Q: The target is a bacterial protein, the Phage-Barnase-EndoU-ColicinE5/D-RelE like nuclease 3 domain-containing protein.

Target sequence: MENKWIFETVDYKGTPVVLSRDTWHTKAGNDKEGTHPEIRDYLEDVKTTVEAPDLVSRSTRDERSCIFYKLRIGRGVFAGKHLVVVVKYVKETTGLKGYVSTMYISRNVYSKGVQLWPEKKIQTK

Starting minibinder: RDLDDEDRAEFESALDNLFLRLYYARRGRDFAEIERQALRIFRRYGQEEGLSLFLRRYREAVRREEQ

A: All structures and binding outcomes here come from computation, and none from experiment.

Q: The first step puts E10G, I41L, R44D and Y45F into the binder. What happens?

A: The predicted effect is strongly negative. In the starting design, binder E10 forms a salt bridge with target K27, hydrogen bonds to H36 and T102, and rests against Y104. Binder Y45 also bonds to target H36, while R44 and, faintly, I41 touch target T35. The variant cannot be placed reliably on the target. Glycine removes the E10 side chain and tends to destabilize helices, making it a likely cause, though the mutations are not separated.

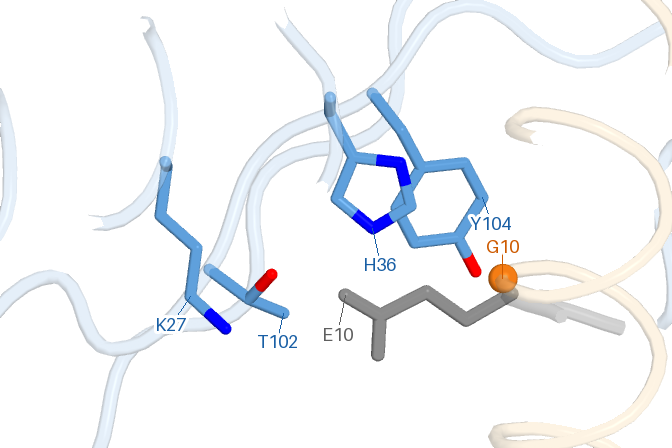
Binder mutation E10G is shown with target K27, H36, T102 and Y104, with the old side chain gray, the new one orange and target residues blue. Each close-up shows one of several predicted models, with close polar atoms joined by dashes; a bond that most other predictions lack is treated as absent in the text.

Q: What about A9F and R44H, again on the starting design?

A: The predicted effect is positive, and this becomes the best design so far. Binder A9, on the first helix, touches only target Y110, whereas the phenylalanine ring also reaches Y104, S106, N108 and V109. Binder H44 meets target T35 just as the arginine does. The broader packing at position 9 probably explains the gain, which comes even though binder E10 loses its salt bridge to target K27.

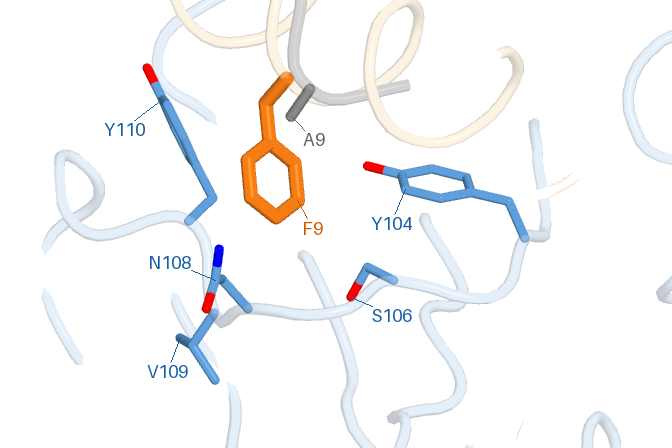
Binder mutation A9F is shown among target Y104, S106, N108, V109 and Y110.

Q: With those carried forward, how do D5T, D7Y, N17Y and R21M fare?

A: Their predicted effect is strongly negative. They remove the charges behind the salt bridges from binder D5, D7 and R21 to target K112, R61 and E38, respectively. They also replace binder N17, which hydrogen bonds to target E38 and the backbone of I105. No trustworthy complex emerges, plausibly because so much polar pairing goes at once.

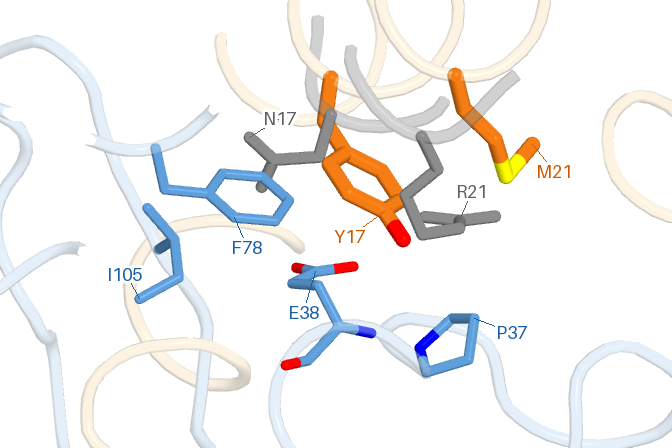
Binder mutations N17Y and R21M are laid onto the earlier design's pose, beside target P37, E38, F78 and I105.

Q: And D4S with L20D?

A: This step is predicted to be neutral, so neither is kept. Binder position 4 only grazes target R61 with either residue. Binder L20 lies against target F78 and K81, and aspartate exchanges that packing for salt bridges to K81 and R107. Binder D16 and N17 also pick up polar contacts with K81. An acid suits this basic patch, but the lost hydrophobic contact may offset the benefit.

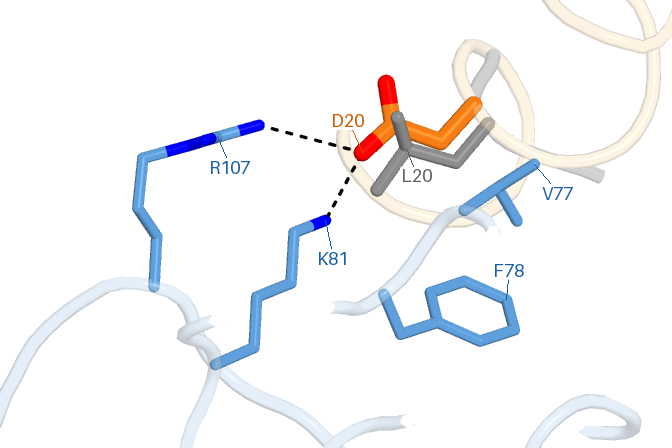
Binder mutation L20D is shown near target V77, F78, K81 and R107.

Q: What do R21H and R36K do?

A: They have a negative predicted effect. Binder R21 lies along target P37 and E38 and forms a salt bridge with the latter. Histidine, shorter and mostly uncharged, holds no lasting contact. Binder position 36 stays off the target before and after, so R21H is the likelier cause.

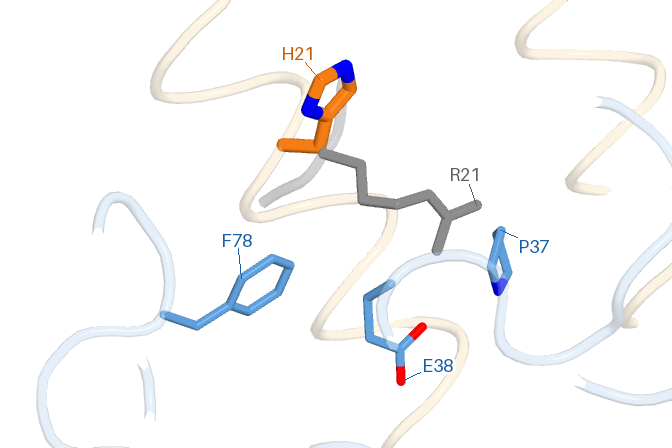
Binder mutation R21H is shown with target P37, E38 and F78.

Q: Suppose the binder takes N17F and R21F.

A: The effect is predicted to be strongly negative. Both original side chains make polar contacts with target E38, and binder N17 also bonds to the backbone of target I105. Phenylalanine can supply neither those hydrogen bonds nor a charge. The variant has no dependable placement, which suggests that having target F78 nearby is not enough to make this a site for aromatic rings.

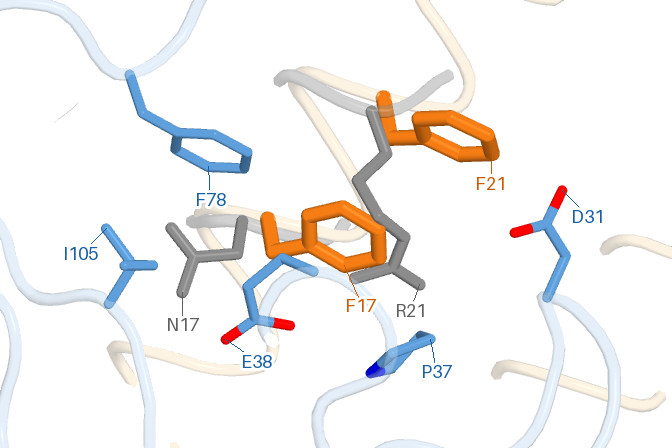
Binder mutations N17F and R21F are shown with target D31, P37, E38, F78 and I105.

Q: How does a step with F9E, D16S, R36K and H44N turn out?

A: Its predicted effect is negative. Binder E9 hydrogen bonds to target S106 and N108 but gives up the ring's packing against Y104, V109 and Y110. D16S costs the salt bridge to target R107. Binder N44 still touches target T35, and position 36 remains out of contact, so the losses at 9 and 16 seem the best explanation.

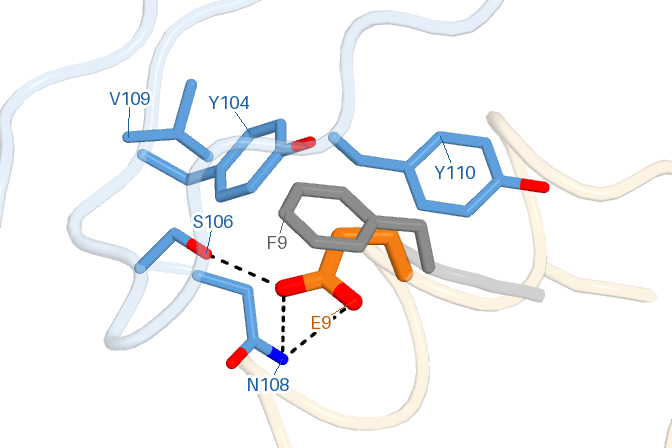
Binder mutation F9E is shown among target Y104, S106, N108, V109 and Y110.

Q: What about D5Q and R21A?

A: Here the predicted effect is strongly negative. Binder Q5 stays against target Y110 but lacks the aspartate's salt bridge to K112. Binder A21 no longer reaches target P37 or E38. Elsewhere, hydrogen bonds from binder E6, E10 and R40 drop away too, so removing charge pairs at both ends of the first helix may loosen the wider interface.

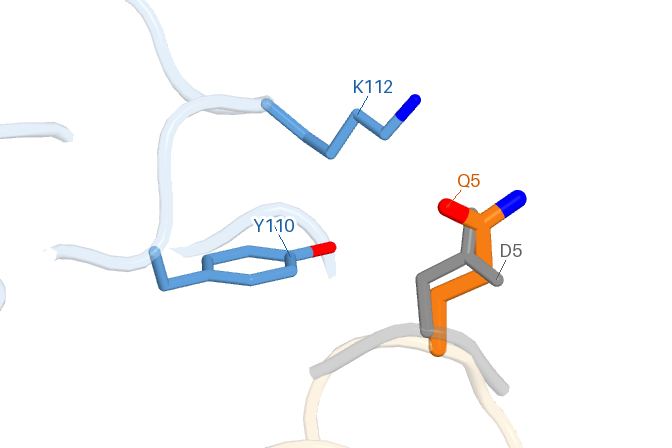
Binder mutation D5Q is shown beside target Y110 and K112.

Q: What if L20D comes with Y23L and S52A?

A: The predicted effect is neutral, and the best design so far stays. Binder D20 again swaps packing for salt bridges to target K81 and R107, while positions 23 and 52 make no consistent contact. Binder E10 regains its bridge to target K27, but binder R21 lets go of target P37 and E38. Gains and losses appear to cancel.

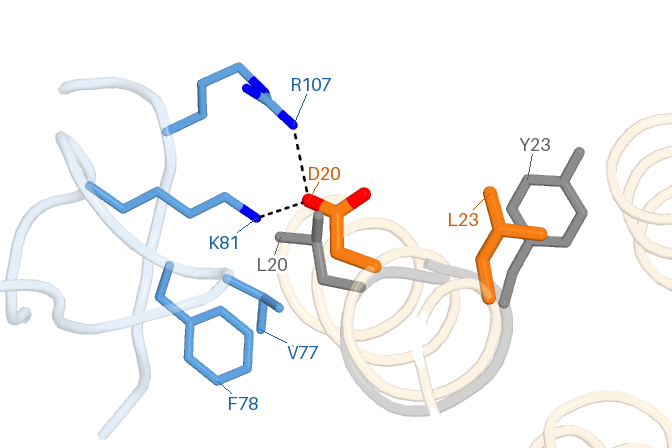
Binder mutations L20D and Y23L are shown with target V77, F78, K81 and R107.

Q: Next come E6K and R36I. What is the result?

A: A large negative effect is predicted. Binder E6 hydrogen bonds to target S59 and T60 and to the backbone of T60 and R61, pairs with the charge of R61, and nestles against I67 and Y110. Lysine merely brushes S59. Binder position 36 is again away from the target, so the likely problem is a positive charge in a site arranged to hold a carboxylate.

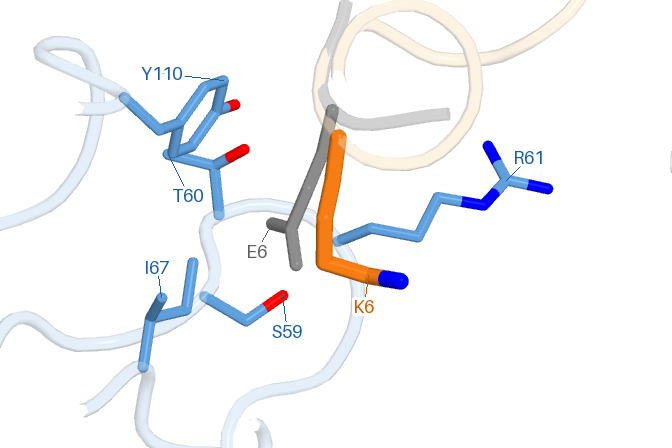
Binder mutation E6K is shown with target S59, T60, R61, I67 and Y110.

Q: And D4S, Y24A and F31Y?

A: Together they are neutral in the prediction and are not carried forward. Binder S4 skims target R61 much as D4 does, and binder position 31 stays clear of the target. Binder A24 touches target V77, where the tyrosine has no stable contact at this stage, but that brings no evident benefit.

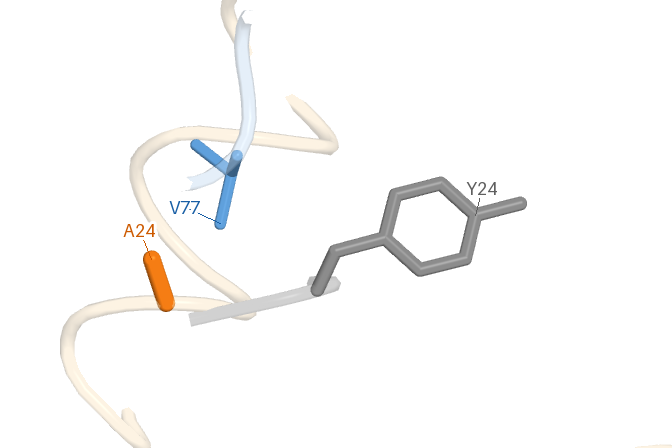
Binder mutation Y24A is shown near target V77, with the old binder laid onto the new pose.

Q: What happens with F9E and R21V?

A: The predicted effect is strongly negative. Binder E9 bonds to target S106 and touches Y110, but the ring's wider packing is gone. Binder V21 meets target F78 instead of P37 and E38, and cannot form a salt bridge. Both mutations probably contribute, since their new contacts seem poor substitutes for the old.

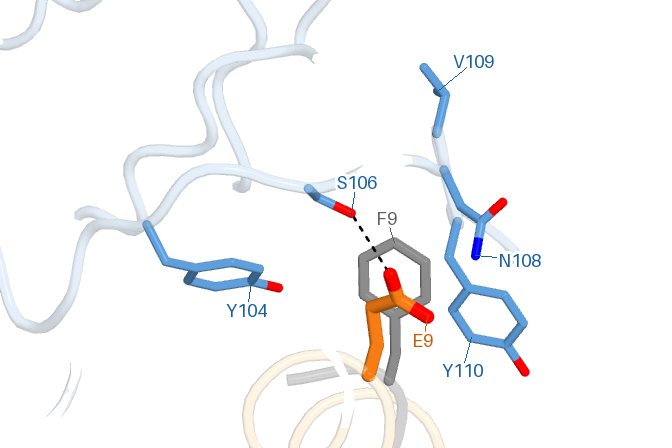
Binder mutation F9E is shown with target Y104, S106, N108, V109 and Y110.

Q: How about E6G, F9M, L20I and R21L together?

A: That combination has a strongly negative predicted effect. It strips away the hydrogen-bonding side chain of binder E6, the ring of F9 and the charge of R21, and reshapes position 20 beside target F78 and K81. The binder's placement becomes too uncertain to describe new contacts or divide the blame.

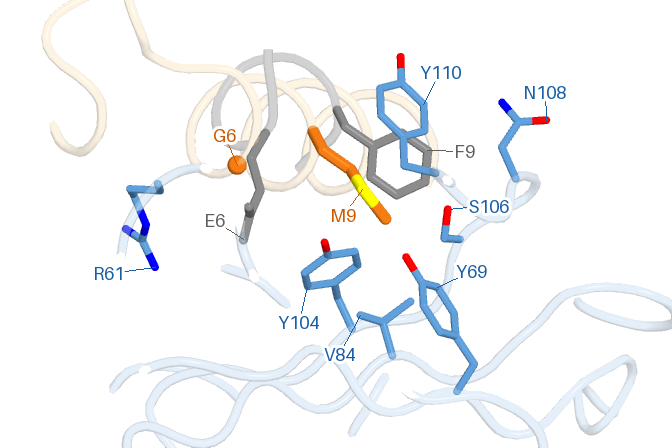
Binder mutations F9M and E6G are shown with target R61, Y69, V84, Y104, S106, N108 and Y110.

Q: What comes of D7E, F11M and L20D?

A: The predicted effect is positive, and all three join the best design so far. Binder E7 keeps the salt bridge to target R61 and, being longer, also lies against that arginine. Binder D4 now pairs with R61 too, while E6 and E10 lose their bridges to it and E10 pairs with target K27. Binder D20 bridges to target K81 and R107, and M11 has no lasting target contact. Since the earlier steps containing L20D are neutral, the gain may come from D7E, an indirect effect of F11M, or the combination.

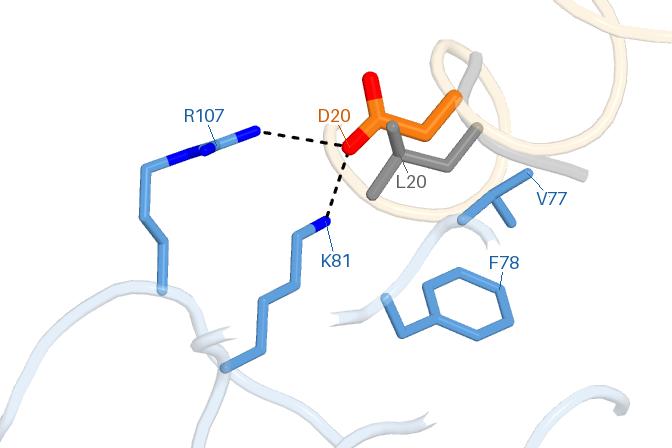
Binder mutation L20D is shown beside target V77, F78, K81 and R107.

Q: On that design, what do D4N, E6Q, E10H and R21E do?

A: Their predicted effect is strongly negative. Binder D4 and E6 lose their charges beside target R61, and E10 loses the carboxylate that pairs with target K27. R21E puts an acid where the arginine pairs with target E38. No reliable complex is found, as might be expected when charge matching is disrupted along the whole helix.

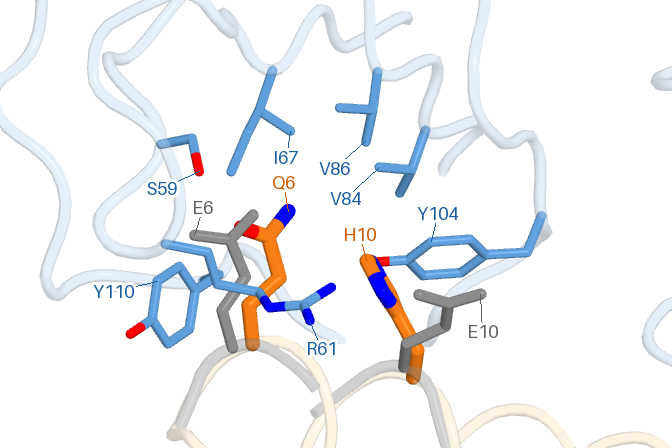
Binder mutations E6Q and E10H are laid onto the earlier design's pose, with target S59, R61, I67, V84, V86, Y104 and Y110.

Q: And L22Y, R27P, Y45F and E65L?

A: A positive effect is predicted, making this the best design so far. Binder positions 22, 27 and 65 have no persistent target contact before or after. Binder F45 lacks the hydroxyl that bonds to target H36 and only grazes T35. Meanwhile, binder E10 settles against target H36 and T102, and binder Q37 takes over from R40 in bonding to the backbone of target D31. These contacts do not clearly explain the gain.

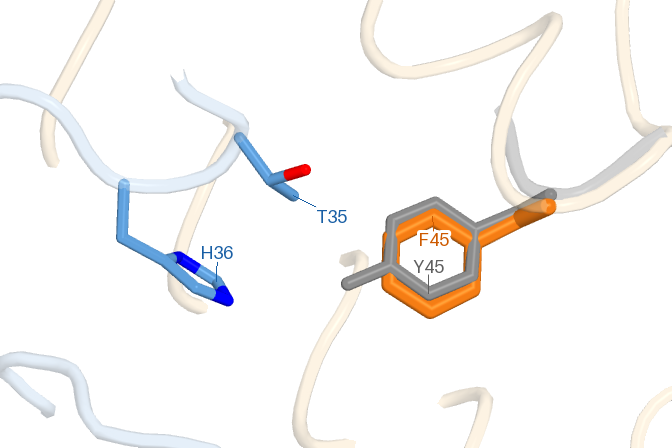
Binder mutation Y45F is shown beside target T35 and H36.

Q: Keeping those, what about E6Y, E10R, N17Q and Y24R?

A: The predicted effect is strongly negative. Binder E6 bonds to the target's S59 to R61 loop, E10 to target H36 and T102, and N17 to target E38, K81 and I105, while Y24 now rests on target V77. The variant yields no convincing placement. A bulky ring, a reversed charge and a longer amide could each upset those hydrogen bonds, and the part Y24R plays is unknown.

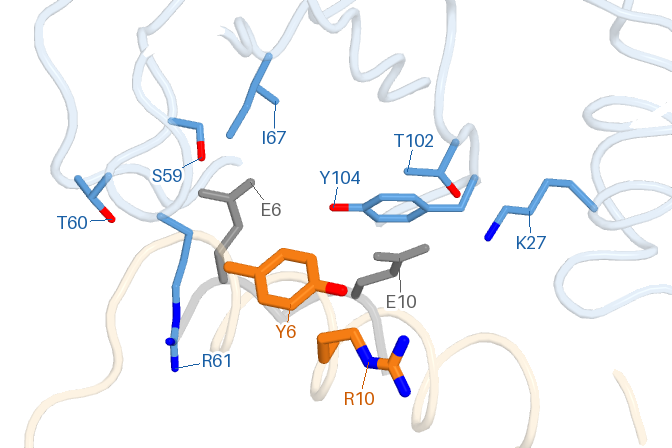
Binder mutations E6Y and E10R are shown with target K27, S59, T60, R61, I67, T102 and Y104.

Q: How do D4N, E7D, F9Y and Q37Y fare?

A: Their predicted effect is negative, so none is kept. Binder Y9 preserves the ring's packing and adds hydrogen bonds to target S106 and the backbone of N108. However, binder N4 loses the salt bridge to target R61, and D7 keeps its bridge but loses the packing. Binder Y37 trades a bond to the backbone of target D31 for contact with P37. Those losses may outweigh anything Y9 adds.

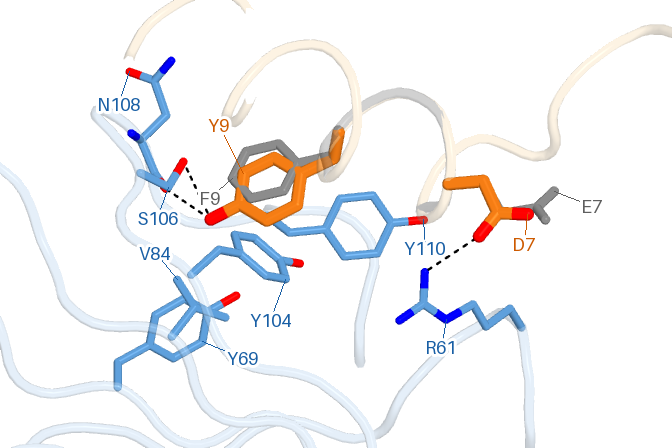
Binder mutations F9Y and E7D are shown with target R61, Y69, V84, Y104, S106, N108 and Y110.

Q: Which design is best overall?

A: It is the one carrying D7E, A9F, F11M, L20D, L22Y, R27P, R44H, Y45F and E65L. Relative to the start, the predicted effect is strongly positive, and the interface is modelled with confidence.

Final sequence: RDLDDEERFEMESALDNLFDRYYYARPGRDFAEIERQALRIFRHFGQEEGLSLFLRRYREAVRRLEQ

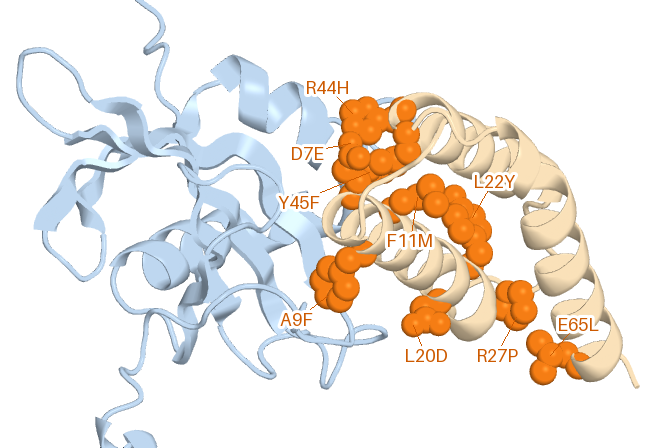
The whole final complex is shown with the target pale blue, the binder pale orange and the side chains that differ from the start as orange spheres.

Q: What does this target want from a binder?

A: The predictions favor a largely acidic face along the binder's first helix, with an aromatic ring set into it. Binder D4 and E7 pair with target R61, D5 with target K112, and D16 and D20 with target K81 and R107, although leucine also serves at 20. Glutamates suit binder positions 6 and 10, the first bonding to the target's S59 to R61 loop and the second to target H36 and T102. Phenylalanine at 9 covers the target surface between Y104 and Y110.

Further along, the predictions favor asparagine at 17, bonding to target E38, K81 and the I105 backbone, and arginine at 21, which pairs with target E38 in earlier designs and D31 in the final one. On the second helix, binder Q37 and R40 donate hydrogen bonds to the target backbone from D31 to G34, and H44 rests against target T35.

The changes to avoid are removing or reversing the charge at binder positions 6 and 10, putting an acid at 9, enlarging 17, and replacing D5 or R21. Every step containing one of these has a negative predicted effect, but mutations always come in groups, so each position's role remains an inference.